Exploring a minibinder against DNA polymerase III subunit psi

The target, DNA polymerase III subunit psi from Shewanella: MNSYLHAMGITEWQPKSAQITEGLWLLSDNSAEVSLEHPLVQEVLKLLDVDSRDCQIASSDTAAKIASANVLWDMRAQAQTGRLRSQPLPMLCQSAQGKRDLWQQIWQLQVQQQQ

The starting binder, 72 residues long: MEEEKKRKRKAAARALLRSFMKQFRKLMKKLKKAAKKAAGGSEEAKKEVRKLQKKLRKMYKITQKLFDLLPA

The predicted pose of the binder on its target:
């Protein structure tokens, strides 16, 4: 199914009725790997001018219920949503290319906010 | 001793990165204003757009290097 059918409201996929549509969410396959106190997470949130008190972490079934507009940062191995997307946090911390890719997204988001 | 020096360099890099992000936002506002005038045909505004774009490209490269210094 292509983007034309989706744009017309004809889709192979229908959104679930019980979506979480509030808050800002960080998604992970394993919530034990992500903390709002993690140094890299703290710096990314500060660079985005986002209060960590407005953020929550979700994984598994809860992550599936979160509306895409409320996903701030998707850190799942198959990250497909969110304003920011990266590989899992432990891998990201050891990857220069992963950090450079994340930085490009942070920069582009700032450019979009100024339009 | 070596840990303290490393910690200070990381803290300085974080502070500098945040300062550049504030400056970036200011330059983007100037670019938006100059771009409107340039679309109206102003040659002075077209030169300002080019100048601001050059500054922004330099800032991107610098901030990328600073971001690489963030905690692994």
């Amino acid at each position: 199914m292509n983007s034309y059918l989706h744009a017309m409201g004809i889709t192979e996929w229908q959104p679930k009725s019980a979506q979480i549509t509030e808050g800002l969410w960080l998604l992970s396959d394993n919530s034990a790997e992500v903390s709002l106190e993690h140094p890299l997470v703290q710096e990314v949130l500060k660079l985005l001018d986002v209060d960590s008190r407005d953020c929550q972490i979700a994984s598994s079934d809860t992550a599936a219920k979160i509306a895409s507009a409320n996903v701030l940062w998707d850190m799942r191995a198959q990250a497909q949503t969110g304003r920011l997307r990266s590989q899992p946090l432990p891998m990201l911390c050891q990857s220069a290319q992963g950090k450079r890719d994340l930085w490009q997204q942070i920069w582009q988001l700032q450019v979009q906010q100024q339009q | 001793m070596e840990e303290e020096k490393k910690r200070k360099r990381k803290a300085a890099a974080r502070a500098l990165l945040r300062s550049f992000m504030k400056q970036f936002r200011k330059l983007m506002k100037k670019l938006k204003k100059a771009a409107k005038k340039a679309a109206g045909g102003s040659e002075e505004a077209k030169k300002e757009v080019r100048k601001l774009q050059k500054k922004l490209r330099k800032m991107y490269k610098i901030t990328q290097k600073l971001f690489d210094l963030l905690p692994a």

The site is mostly helical. Target residues L40, V44, L47, L102, W103, I106, W107 and V111 form a hydrophobic surface, bordered by glutamines, acidic E43 and D49, and basic K46, K99 and R100. The binder meets it with two helices. All structures and outcomes here are computed, not measured. Each mutant is built from and compared with the current lead, initially the starting binder.

Following F24->A, how does predicted binding compare with the start?

Result: It is far better, and this mutant becomes the current lead. In the binder's first helix, F24 lies against target W107, Q110 and V111. Alanine keeps only W107, but binder M28 now reaches target W107 and Q110, and binder M21 reaches target L47. Removing the bulky ring may let the helix settle better, outweighing a lost salt bridge from binder R14 to target E43.

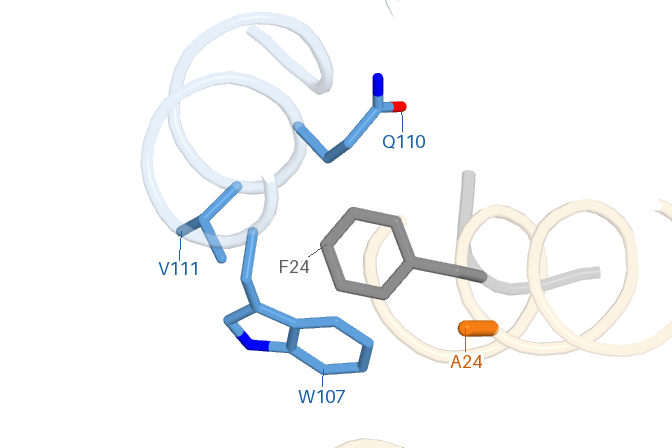
F24->A, with the old side chain gray, the new one orange, and target W107, Q110 and V111 blue. In every panel, a dashed line is a polar contact in that particular model; the text goes by what most predictions agree on, which may be fewer bonds.

Suppose K32->R is introduced. What happens to binding?

Result: Little change is predicted, so the current lead stays. Further along the first helix, lysine hydrogen-bonds to target Q115, whereas arginine bonds to the backbone of target Q114, apparently an even trade.

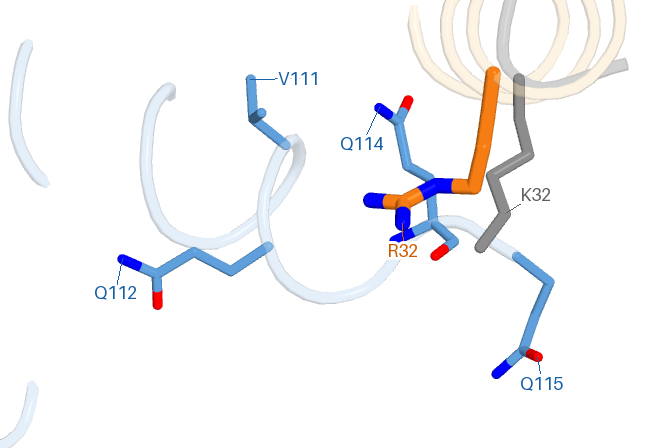
K32->R beside target Q114 and Q115.

True or false: M28->T + Q64->K would boost affinity.

Result: False; predicted affinity falls sharply, and the pair is dropped. Threonine keeps target V111 and Q114 but loses methionine's contacts with W107 and Q110. In the second helix, lysine touches target R100 and W103 as glutamine does, but brings a possibly repulsive positive charge beside that arginine. Either substitution could be responsible.

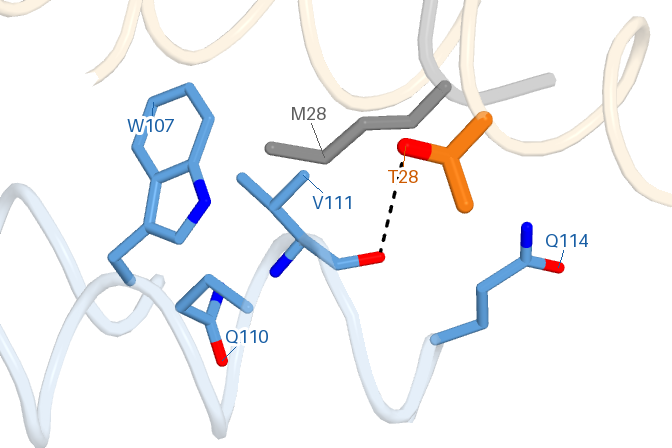
M28->T with target W107, Q110, V111 and Q114.

Is R25->K + Y60->G expected to increase affinity?

Result: No; a decrease is expected, and neither is kept. In the first helix, lysine exchanges arginine's hydrogen bond to target Q110 for a salt bridge with target D49. In the second, Y60 rests against target W103, Q104 and W107, while glycine hardly reaches the tryptophans. Glycine also tends to destabilize helices, making it the likelier culprit, though this pair cannot establish that.

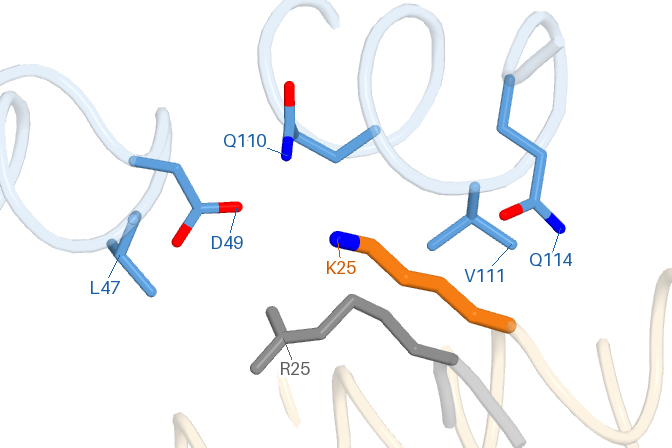
R25->K with target D49, Q110 and Q114.

Does R18->K + F67->Y weaken or strengthen the association?

Result: It greatly weakens the modelled association and is discarded. F67, in the binder's second helix, nestles among target L40, V44, L47, K99, L102, W103 and I106. Tyrosine retains only L47, K99 and W103, suggesting that its hydroxyl suits this greasy pocket poorly. Binder position 18 also switches its salt bridge from target E43 to D49, so the blame may be shared.

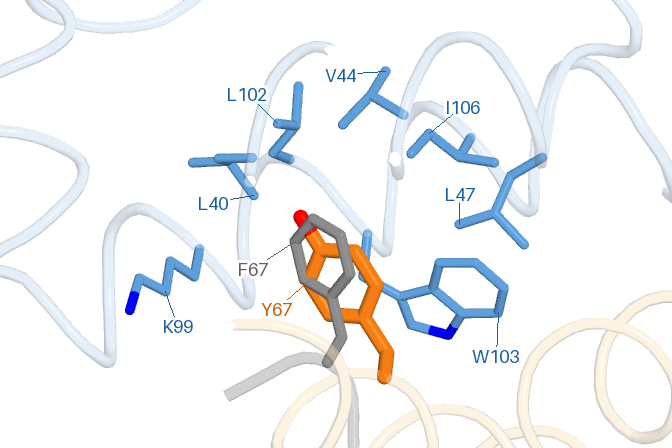
F67->Y with target L40, V44, L47, K99, L102, W103 and I106.

What happens to binding when the binder carries M28->Q + D68->L?

Result: Predicted binding improves, and both join the current lead. Near the end of the second helix, leucine gives up aspartate's salt bridge with target R100 and lies against target A96, K99 and R100. The long carbon stems of lysine and arginine can make good hydrophobic partners. Binder Q28 touches target V111 and Q112, losing W107 and Q110 as threonine does, so that loss alone seems not to explain the earlier drop. Neither substitution can be credited separately.

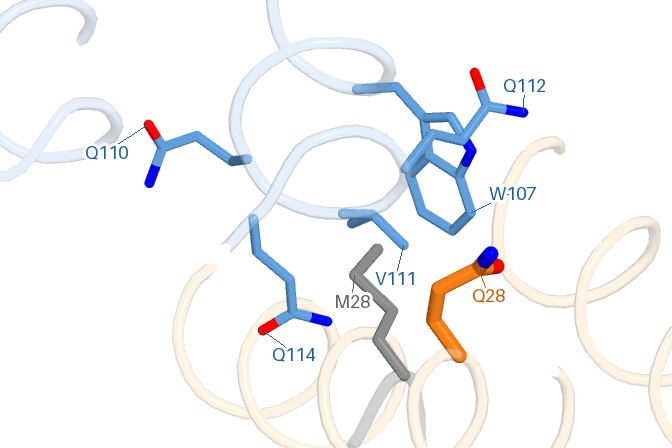
M28->Q with target W107, Q110, V111 and Q112.

Following R14->K + L70->V, how does the binder compare with the current lead?

Result: It is predicted to bind comparably and is not adopted. Both positions still touch target E43. Valine adds contact with target L40 and a backbone hydrogen bond to target K99, without evident benefit.

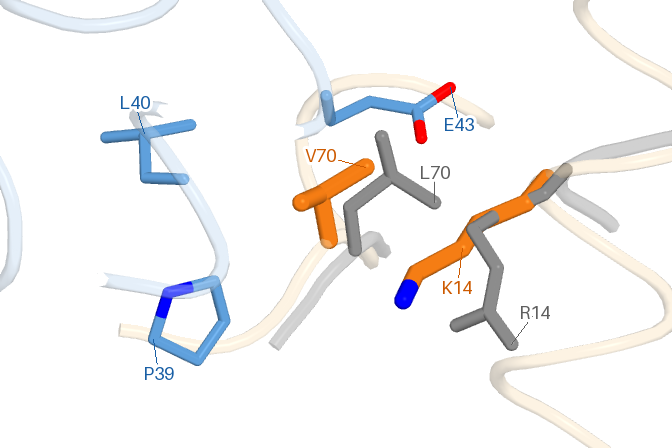
R14->K + L70->V near target P39, L40 and E43.

Suppose M59->I is introduced. How does binding respond?

Result: The prediction hardly moves, and the current lead stands. In the second helix, isoleucine leans on target W107, which methionine only grazes. Binder T63 loses its contact with that ring, perhaps cancelling the gain.

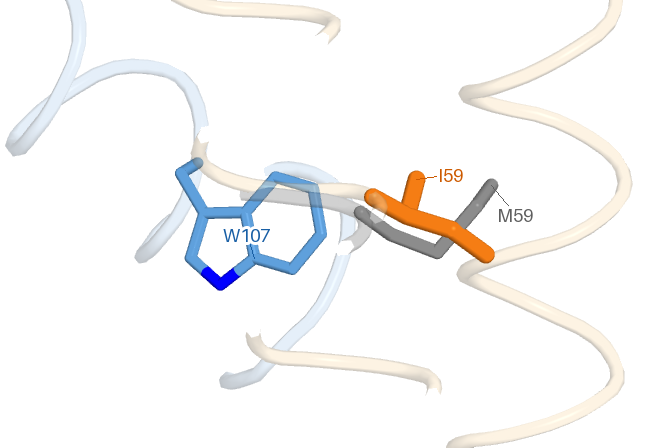
M59->I beside target W107.

True or false: K46->R + Q64->T in the binder would raise affinity.

Result: False; computed affinity stays level, and neither is retained. Binder position 46 has no lasting target contact either way. Threonine at 64 keeps target W103 but loses R100, suggesting that the latter contact is dispensable.

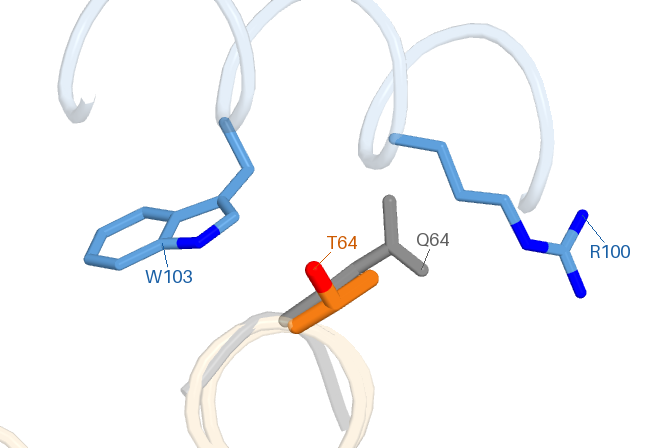
Q64->T with target R100 and W103.

Is E44->G expected to increase affinity?

Result: No change is expected, so the current lead remains. Neither glutamate nor glycine at this second-helix position engages the target.

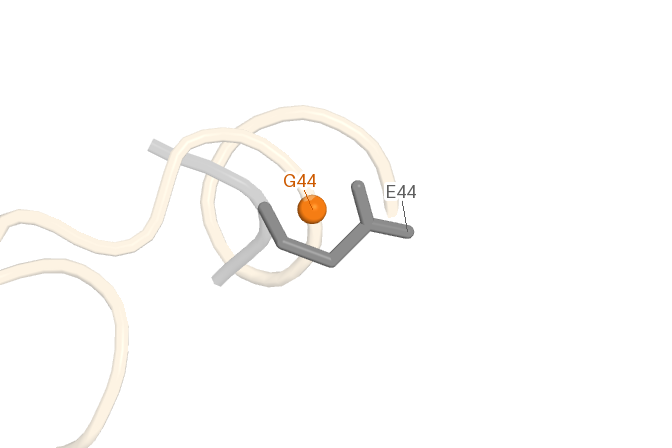
E44->G, with no target residue near enough to draw.

Does K65->E + L68->M weaken or strengthen the association?

Result: It does neither in the model and is set aside. Binder position 65 stays out of contact despite its reversed charge. Methionine covers target A96, K99 and R100 just as leucine does, so either hydrophobic side chain seems to serve.

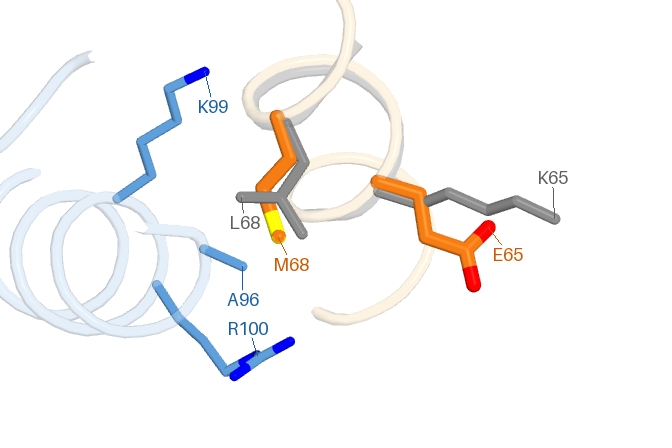
K65->E + L68->M with target A96, K99 and R100.

What happens to binding with L17->S + F67->R?

Result: Predicted binding deteriorates severely, and the pair is rejected. In the current lead, first-helix L17 touches target L47 and W103, while binder F67 fills the adjoining pocket. The mutant cannot be placed reliably on the target, so its contacts are unknown. Putting a small polar residue and a charged one here plausibly disrupts the hydrophobic core of the interface.

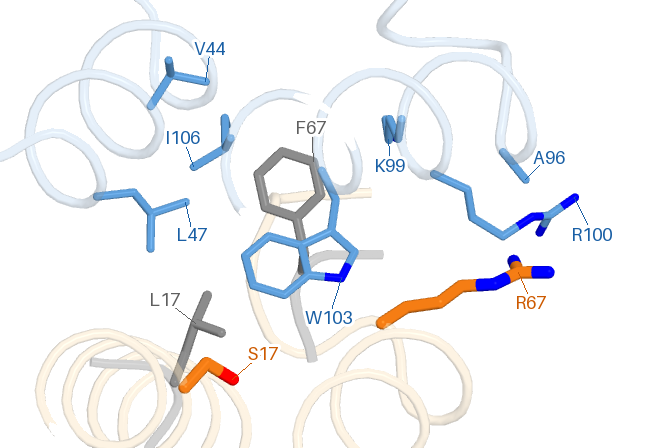
L17->S + F67->R with target V44, L47, K99, W103 and I106.

Following M59->I + P71->T, how does binding compare with the current lead?

Result: It is predicted to be better, and both are carried forward. Isoleucine again meets target W107. At the end of the second helix, proline only brushes target P39 and L40, whereas threonine sits against L40, E43 and K99, with a backbone hydrogen bond to that lysine. Because M59->I alone changes little, the gain probably comes from threonine, alone or together with isoleucine.

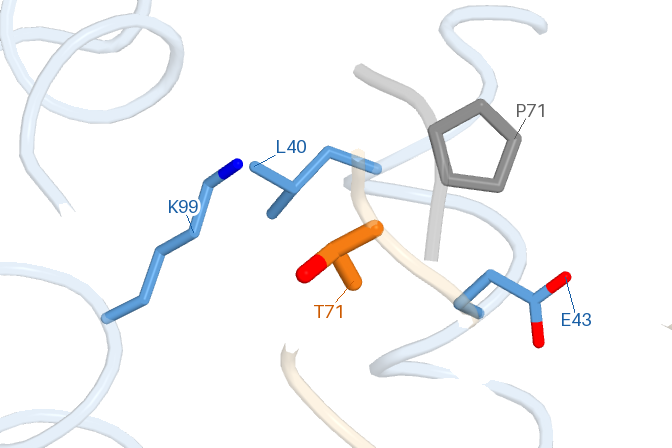
P71->T with target L40, E43 and K99.

Suppose A72->I is introduced. What becomes of binding?

Result: Little change is predicted, and alanine stays. This terminal loop residue only skims target K99 with either side chain, so the extra bulk appears to go unused.

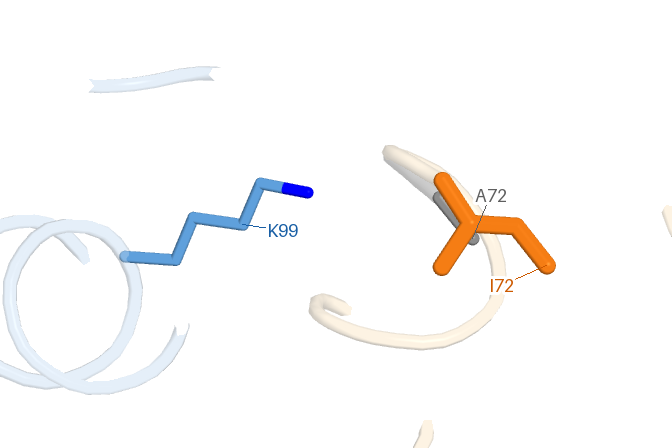
A72->I near target K99.

True or false: R25->K alone would boost affinity.

Result: False; modelled affinity holds level, and arginine stays. Lysine keeps target Q110 but loses arginine's contacts with V111 and Q114. This tolerance points toward Y60->G as the cause of the earlier decline, although the current lead has since changed.

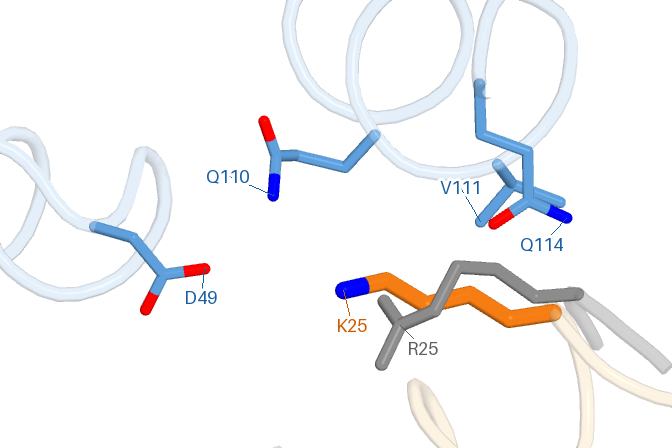
R25->K with target D49, Q110, V111 and Q114.

Is V49->A + R57->Q expected to increase affinity?

Result: No; it is expected to stay about the same, and the pair is left out. Neither second-helix position makes persistent contact with the target, before or after.

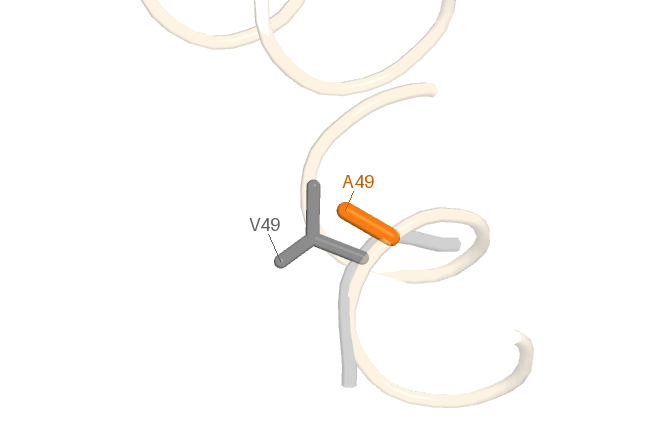
V49->A, with no target residue within drawing range.

The best design carries F24->A + M28->Q + M59->I + D68->L + P71->T and is predicted to bind far better than the start, with a confidently modelled interface.

Its sequence: MEEEKKRKRKAAARALLRSFMKQARKLQKKLKKAAKKAAGGSEEAKKEVRKLQKKLRKIYKITQKLFLLLTA

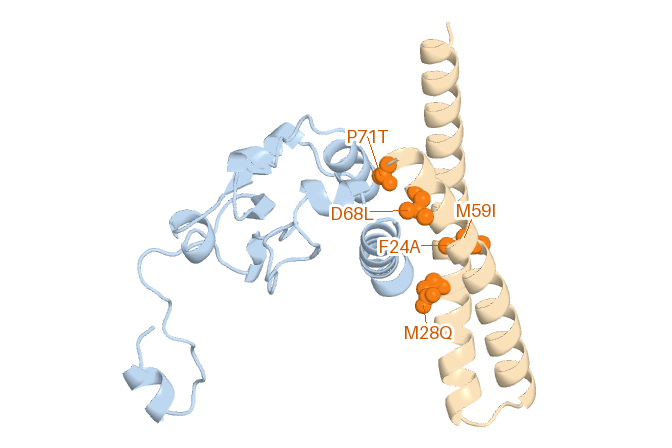
The final complex, with the target pale blue, the binder pale orange and side chains that differ from the start as orange spheres.

For this target, the predictions favor a hydrophobic core: binder F67 in the pocket around target V44, L47, L102 and I106, and binder L17, M21, L56, I59 and Y60 around target W103 and W107. Binder T63 adds a hydrogen bond to target W103. At binder position 24, small alanine is strongly favored over phenylalanine.

Toward the edges, they favor leucine or methionine at binder position 68 against target K99 and R100, threonine at 71 and glutamine at 28, although this evidence comes from paired substitutions. Arginine or lysine serves at binder positions 14, 25 and 32, and changes away from the interface offer little.

With the same caution about pairs, the predictions argue against a hydroxyl or charge at binder position 67, serine at 17, glycine at 60, and threonine at 28 combined with lysine at 64.